Substitutions in a minibinder against a GAF domain protein

The target is a GAF domain-containing protein from Micrococcaceae.

Target sequence: MTVPQFEEEYVEIPLPAAASAKLADIAASATADVGALLTTISLWRPGTRDLVRVFSTMPGLYRLGGISSELGEDWLQHCVVQQESFLASDQGAIDSDAFEHQDVLGALHLGAAINAVIVHNGRFLGCLNLLDVAGAYSEPSVRRAEAYAEQLAEVLRAL

Starting binder sequence: MTEEEVRKVVKELLEELKFLARKGKWSEASKVYKEILSVLDNNIFPEEEALQYKAYAASILFNV

Predicted structure:
């Protein structure tokens, strides 16, 4: 791991093979349906009040066990307390000239995200996270992602 | 800028990004995120290391 990932907090998170397979199946369906350059699934840990990555389509950059320790106050209120999905979509989908012409193979230019909340019996369990270039997502994208987040609830509640 | 100067600037911007994201200042955080990408894209810098900084910055902004 290079310097930036070396700074990411980490925990080992052993998952049953069946759970990992189900996460991957649902994530693949969400990716194909909604669209994403990066798909991750995060598990909420109530005791530490953070999210642990339990699935990633790019584990070399977004490793399993990575901890989201920089959760914002508005994000926590929105996703965890109110249990509403979050759409991070910059209005300026084309406003960053510097990286739009980079070689996609050697550069990752994420500019939009959906955090679709995974909830079971009123309890926040985590998020299905879909990420793409700026401008890729809209309100209908969030609703489509939520259908897959509902499928993930049974998997995450057992972890 | 030299590689070391780029690295110093990116690390400073990452600290600012963390602060803004934690305070829920998403619009301002998004601008800092874009500045990190711009600095890394507009200067000679090792490609693999740049990718790691970009991935980390995105993880802060988007909670991935």
């Amino acid at each position: 791991m290079t310097v930036p990932q070396f700074e990411e907090e980490y925990v080992e998170i052993p998952l049953p093979a069946a759970a990992s397979a189900k996460l991957a199946d649902i994530a693949a369906s969400a990716t194909a349906d909604v669209g994403a350059l990066l798909t991750t699934i995060s598990l909420w840990r109530p005791g530490t009040r953070d999210l642990v990555r339990v699935f990633s389509t790019m584990p070399g950059l977004y490793r399993l066990g990575g901890i989201s320790s920089e959760l914002g106050e508005d994000w926590l209120q929105h996703c965890v307390v109110q249990q509403e999905s979050f759409l991070a979509s910059d209005q300026g989908a084309i406003d960053s000239d510097a990286f739009e012409h980079q070689d996609v193979l050697g550069a990752l230019h994420l500019g939009a995200a959906i955090n679709a909340v995974i909830v079971h019996n009123g309890r926040f369990l985590g998020c299905l996270n879909l990420l793409d270039v700026a401008g890729a997502y809209s309100e209908p994208s969030v609703r489509r992602a939520e259908a897959y987040a509902e499928q993930l609830a049974e998997v995450l509640r057992a972890l | 800028m030299t590689e070391e100067e780029v690295r110093k600037v990116v690390k400073e911007l990452l600290e600012e990004l963390k602060f803004l994201a934690r305070k829920g200042k998403w619009s301002e955080a998004s601008k800092v995120y874009k500045e990190i990408l711009s600095v890394l894209d507009n200067n000679i810098f090792p490609e693999e290391e740049a990718l790691q900084y970009k991935a980390y910055a995105a993880s802060i902004l988007f909670n991935v």

Every structure and outcome here is a computed prediction, not a laboratory measurement.

Q: Should I expect W26F and V64I together to boost binding?

A: Yes, a boost is likely, and this variant becomes the parent sequence. At the binder's tip, Ile64 keeps valine's backbone hydrogen bonds to target Thr40 and Arg53, stays against Tyr62 and Leu131, and trades Leu38 for Asn129. In helix 2, Phe26 retains target Ala88 but gives up tryptophan's contacts with Phe86 and Asp90. The larger isoleucine may fill its site better, though neither substitution can be credited alone.

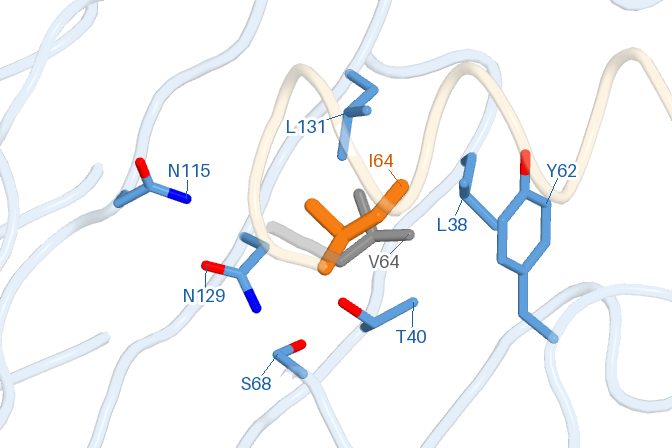
V64I near target Thr40, Tyr62, Asn129 and Leu131, with the old side chain gray, the new one orange and target residues blue. In every panel, a dashed line is a polar contact in that particular model; a bond that most other predictions lack is treated as absent in the text.

Q: Rate Y56D with I64V as positive, negative or null for affinity.

A: Null, most likely, so the parent sequence stays. In binder helix 3, Asp56 reaches only target Glu7, where tyrosine also meets Phe6 and Glu8. Val64 loses target Asn129 and the hydrogen bond to Thr40. These contacts seem dispensable, and either branched hydrophobic residue appears acceptable at the tip.

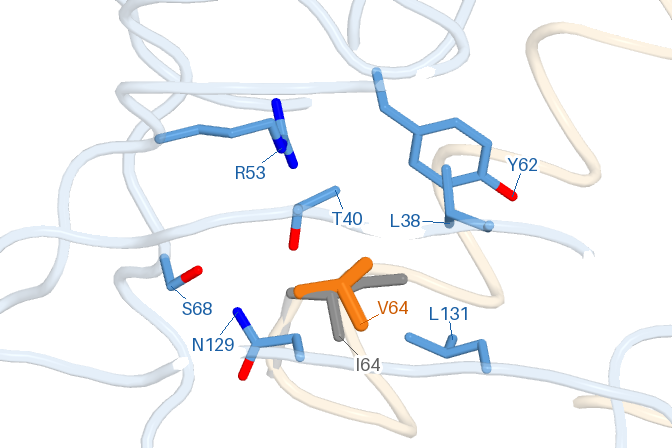
I64V near target Thr40, Arg53, Tyr62 and Leu131.

Q: I'm thinking about A21K for the binder. Worth it?

A: Probably, yes. A gain is predicted, and the substitution is carried forward. Alanine in helix 1 hardly reaches the target, whereas lysine lies along target Glu70 and hydrogen-bonds to the Leu71 backbone. Binder Asn63 also gains a bond to that backbone. A long, positive side chain plausibly suits this acidic loop and its exposed carbonyls.

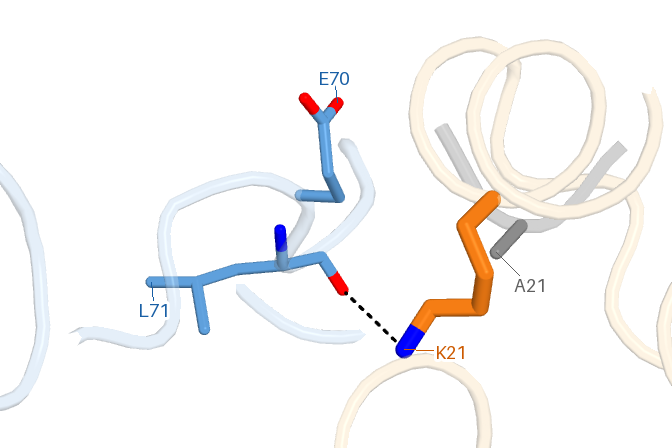
A21K beside target Glu70 and Leu71.

Q: Assuming the Y56F variant were built, would it beat the parent sequence at binding the target?

A: Probably not; they'd be even. Phenylalanine still rests against target Glu7 and Glu8, but tyrosine's hydrogen bond to the Glu7 backbone disappears. That bond seems worth little, perhaps because water can replace it.

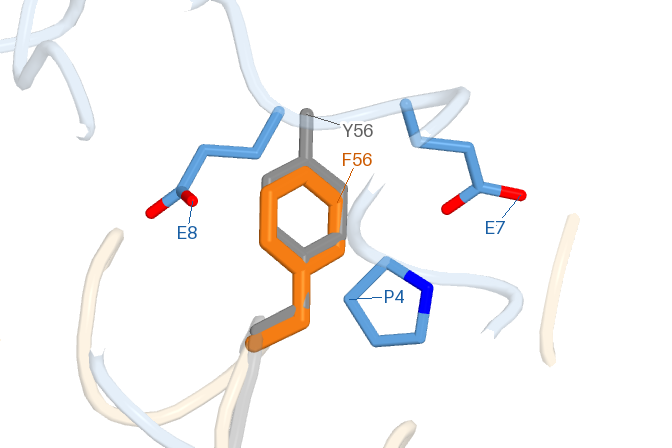
Y56F beside target Pro4, Glu7 and Glu8.

Q: Should I expect R7A, K54H and N63F to boost binding?

A: No, expect a decline. Binder position 7 has no stable contact either way. His54 only grazes target His109, to which lysine hydrogen-bonds. Phe63 stays against target Leu71 and Trp75, but its side chain cannot hydrogen-bond, and both binder positions 63 and 21 lose their bonds to the Leu71 backbone. Either polar site could account for the drop.

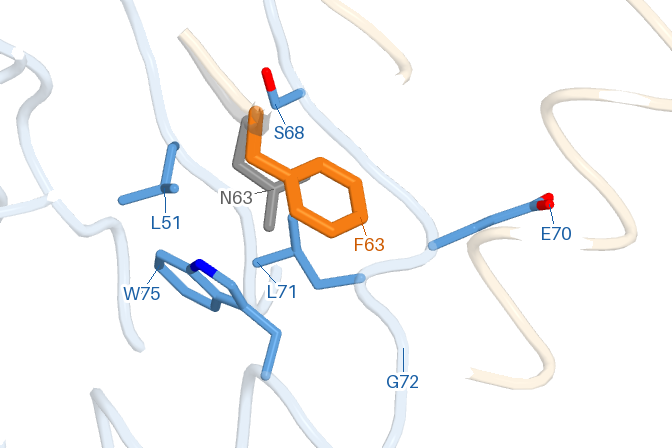
N63F near target Glu70, Leu71 and Trp75.

Q: Rate K11Y with E49G as positive, negative or null for affinity.

A: Null, most likely. Binder Tyr11 finds target Val3, where lysine merely brushes Glu7, while Gly49 gives up glutamate's contact with target Met1. Such exchanges along the target's N-terminus may matter little, or may cancel.

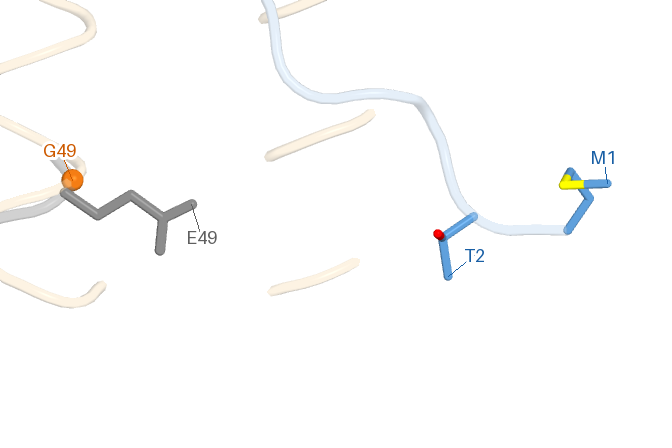
E49G near target Met1 and Thr2.

Q: What about F62L for the binder? Worth it?

A: Probably not; binding is predicted to fall. At the end of helix 3, Phe62 nestles among target Ala88, Leu110, Gly111, Ala113 and Leu131. Leucine keeps only Ala113 and the backbone hydrogen bond to Asn115. Binder Tyr33 and Asp41 also lose their bonds to target Leu110 and His109. This hydrophobic pocket appears to need the broad aromatic ring, which may also steady neighboring contacts.

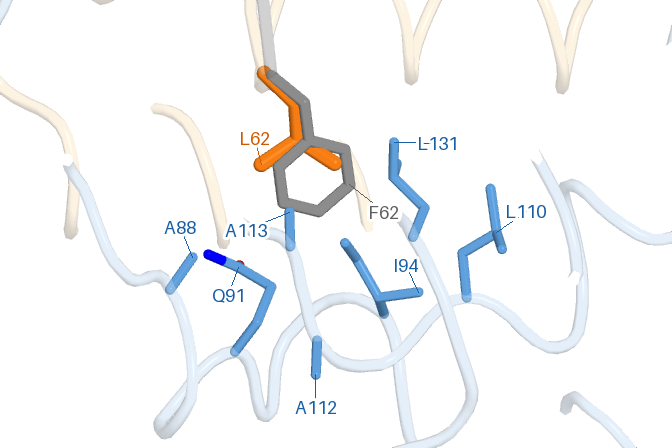
F62L among target Ala88, Leu110, Ala113 and Leu131.

Q: If the Y53F variant were built, would it outbind the parent sequence?

A: Probably not; expect a tie. Both rings lean on target Pro4 from binder helix 3, so the hydroxyl seems unnecessary.

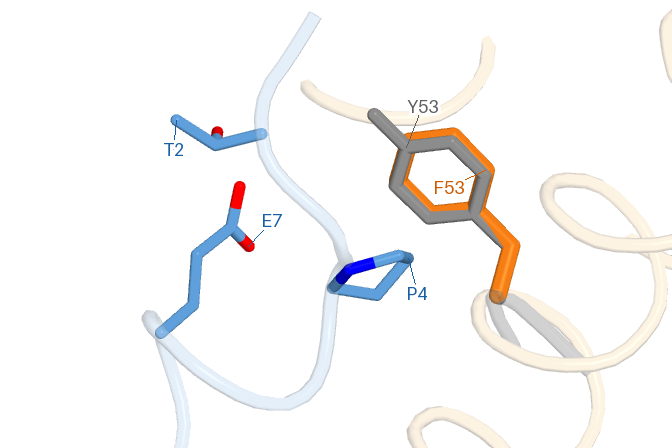
Y53F near target Thr2, Pro4 and Glu7.

Q: Should I expect Y53H to boost binding?

A: No, expect no change. Histidine loses target Pro4 and finds no lasting replacement, which suggests that even the ring contact contributes little.

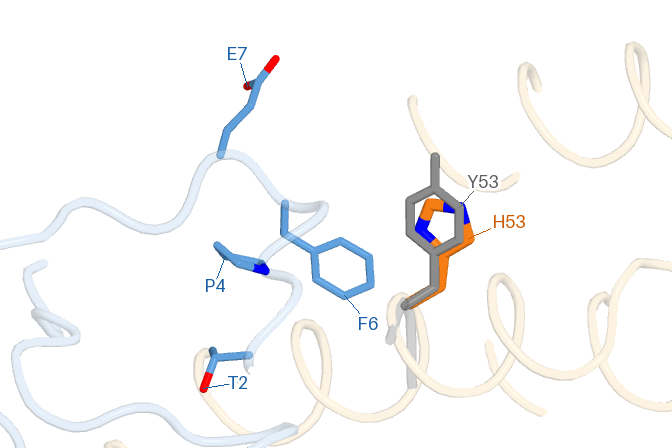
Y53H near target Thr2, Pro4, Phe6 and Glu7.

Q: Rate S30R, Y53F and K54M together as positive, negative or null for affinity.

A: Positive, most likely, and all three enter the parent sequence. Binder Met54 exchanges lysine's hydrogen bond to target His109 for nonpolar contact with both Leu105 and His109. Arg30 just reaches target Ser89 and Asp90, where serine has no stable partner, and Phe53 stays on Pro4. Since Y53F alone is neutral, the gain probably comes from methionine covering a hydrophobic patch, arginine approaching an acid, or both.

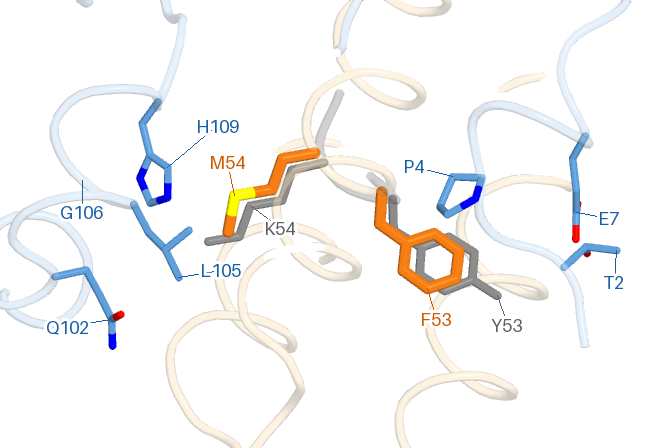
K54M and Y53F near target Pro4, Leu105 and His109.

Q: I'm considering G24L, L37M and N63Q. Worth it?

A: Probably not; a steep fall in binding is predicted. Binder Leu24 reaches target Asp74, but replaces a loop glycine whose flexibility may be needed. Met37 loses leucine's contact with target His109. The longer Gln63 bonds to the backbone of target Glu70 instead of Leu71, while binder Lys21 loses its own bond to Glu70. Any of these could contribute.

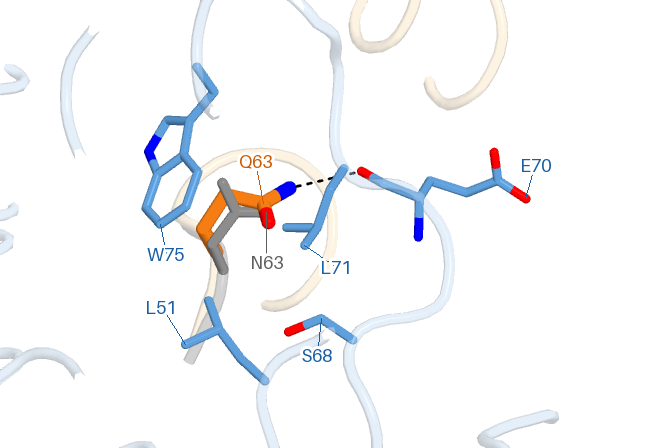
N63Q near target Glu70, Leu71 and Trp75.

Q: Assuming a variant with D41N, E47F and A55W were built, would it beat the parent sequence?

A: Probably not; it would fall far short. Binder Asn41 shifts to target Phe99, abandoning aspartate's hydrogen bond to His109. Phe47 settles against target Val104 and Leu105, and Trp55 adds Met58 to alanine's partners, Leu61 and Tyr62. However, binder Gln52 loses its hold on target Gly60 and Leu61. Tryptophan may crowd helix 3 out of place, though its effect is not isolated.

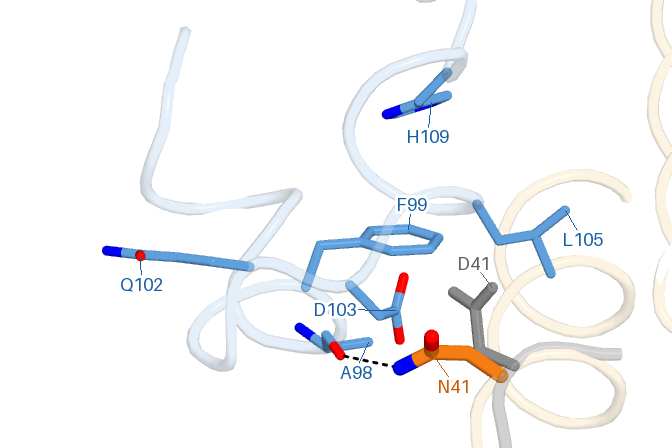
D41N near target Phe99, Gln102 and His109.

Q: Should I expect E4I, K23E and L51Y to boost binding?

A: No, binding should stay about the same. Binder positions 4 and 23 have little or no target contact before or after. Tyr51 keeps target Leu105 and swaps Leu61 for Leu108, so this leucine-rich surface seems to accept either hydrophobic shape.

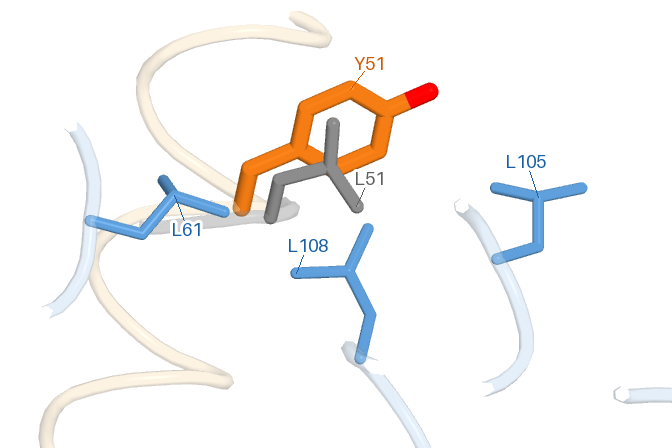
L51Y among target Leu61, Leu105 and Leu108.

Q: Rate L37I, Q52Y and F62I as positive, negative or null for affinity.

A: Negative, most likely. Binder Ile37 preserves the contact with target His109. Tyr52 gains target Phe6 but forfeits glutamine's hydrogen bond to the Gly60 backbone. Ile62, like leucine earlier, retains only Ala113 and the Asn115 bond from phenylalanine's pocket. That resemblance makes the missing ring the leading suspect.

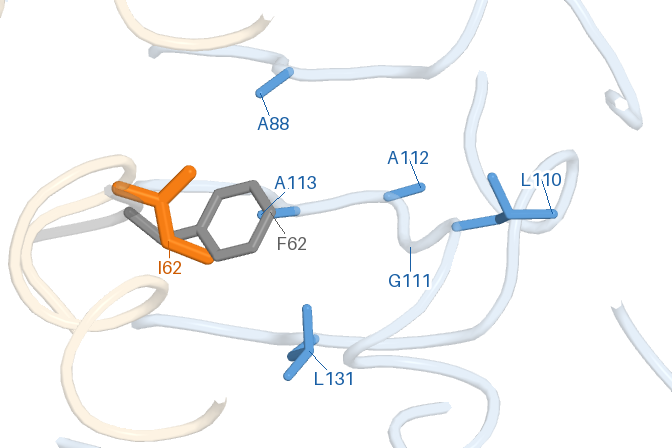
F62I among target Ala88, Leu110, Ala113 and Leu131.

Q: Would D41I with I64Y be worth making?

A: Probably not; a large loss of binding is predicted. Binder Ile41 only skims target Ala98, giving up Gln102 and His109. Tyr64 still touches target Tyr62 and Leu131, but loses Asn129 and the backbone hydrogen bonds to Thr40 and Arg53. The ring may be too bulky to let the binder's terminus seat.

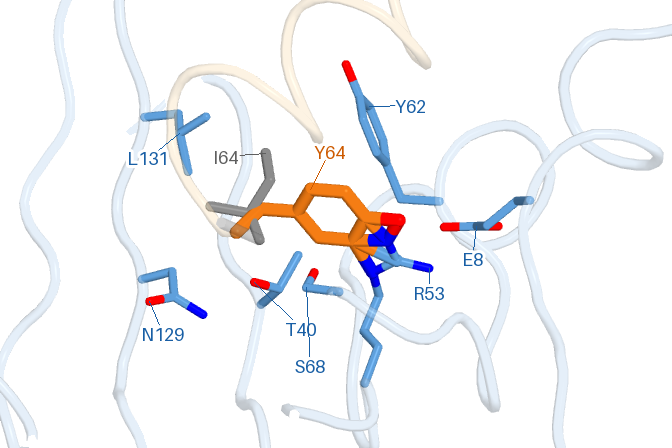
I64Y near target Thr40, Arg53, Tyr62 and Leu131.

Q: If a variant with F26Y, A55G and I64T were built, would it outbind the parent sequence?

A: Probably not; it would fall short. Binder Tyr26 leaves target Ala88, and Gly55, lacking alanine's methyl, hardly meets Leu61 and Tyr62. Thr64 keeps the backbone bonds and adds a hydrogen bond to target Arg53, but trades Tyr62 and Asn129 for Leu38. Thinner hydrophobic contact, or glycine loosening the helix, could explain the decline.

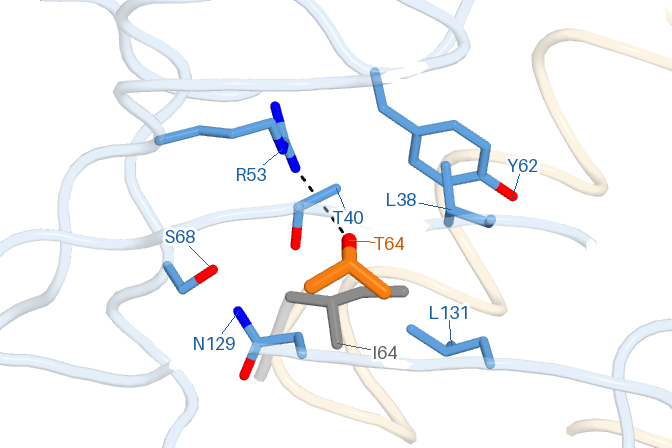
I64T near target Leu38, Thr40, Arg53 and Leu131.

Q: Should I expect D41E with Y56F to boost binding?

A: No, expect no change. Binder Glu41 hydrogen-bonds to target His101 instead of His109, and Phe56 keeps Glu7 and Glu8 while losing Pro4. Aspartate's particular bond therefore looks replaceable.

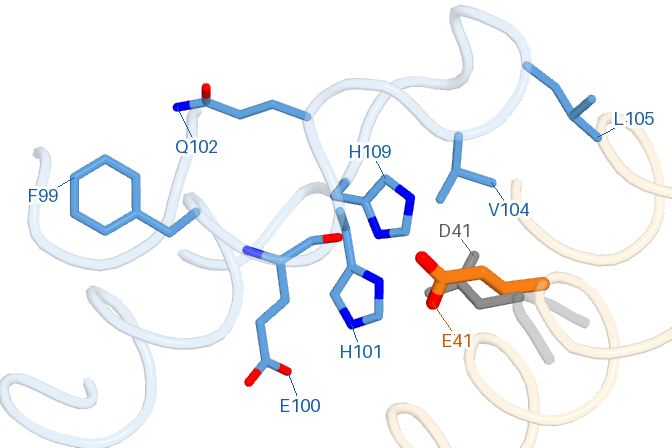
D41E near target His101, Gln102 and His109.

Q: Rate D41I with E49A as positive, negative or null for affinity.

A: Null, most likely. Binder Ile41 replaces the hydrogen bond with nonpolar contact against target Leu105 and His109, while Ala49 moves from the fringe of Met1 and Thr2 to Gln5. Binder Gln52 again loses target Gly60 and Leu61, so that loss alone is unlikely to explain the earlier large drops. Tolerance of D41I here also points to I64Y as the main problem in their shared variant.

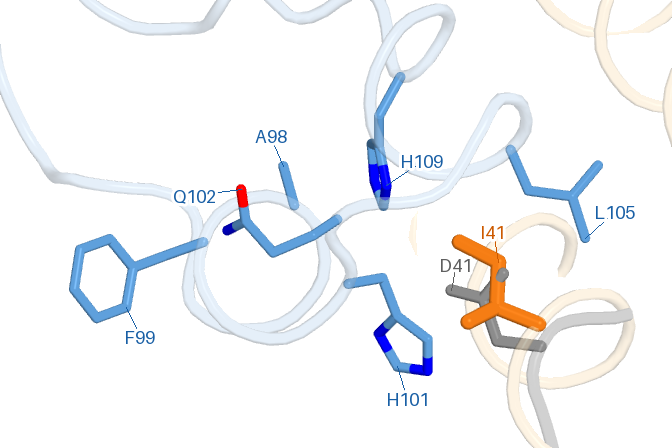
D41I near target Gln102, Leu105 and His109.

The best design overall carries A21K, W26F, S30R, Y53F, K54M and V64I. It has a confidently modelled interface and is predicted to bind far better than the starting binder.

Final sequence: MTEEEVRKVVKELLEELKFLKRKGKFSEARKVYKEILSVLDNNIFPEEEALQFMAYAASILFNI

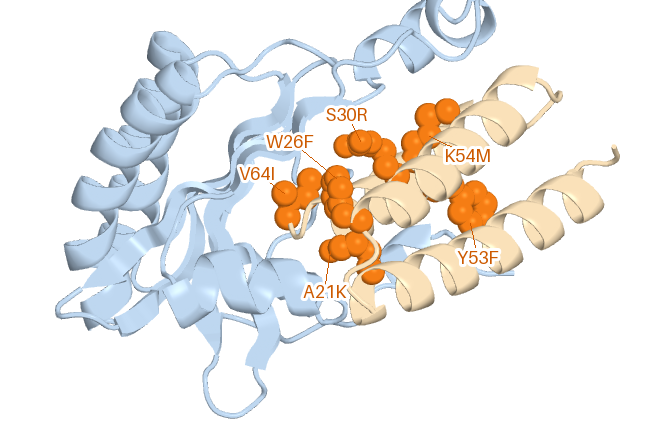
The final complex, with the target pale blue, the binder pale orange and side chains that differ from the start as orange spheres.

The predictions favor a binder anchored by its C-terminal end. Binder position 62 wants phenylalanine in the pocket lined by target Ala88, Leu110, Ala113 and Leu131. Position 64 suits isoleucine or valine, with its backbone bonded near target Thr40 and Arg53. At the target's Glu70 and Leu71 loop, the predictions favor binder Lys21, supported by Arg22 and Asn63. With less certainty, because they change only in combinations, they favor Met54 against target Leu105 and His109, Arg30 near Asp90, Phe26 on Ala88, and Ala55 against Leu61 and Tyr62.

Binder positions 41, 49, 51, 53 and 56 appear tolerant. The clearest things to avoid are leucine or isoleucine at 62 and tyrosine at 64. Replacing Gly24, Ala55 or Asn63 also looks risky, since every variant that does so is predicted to bind less well.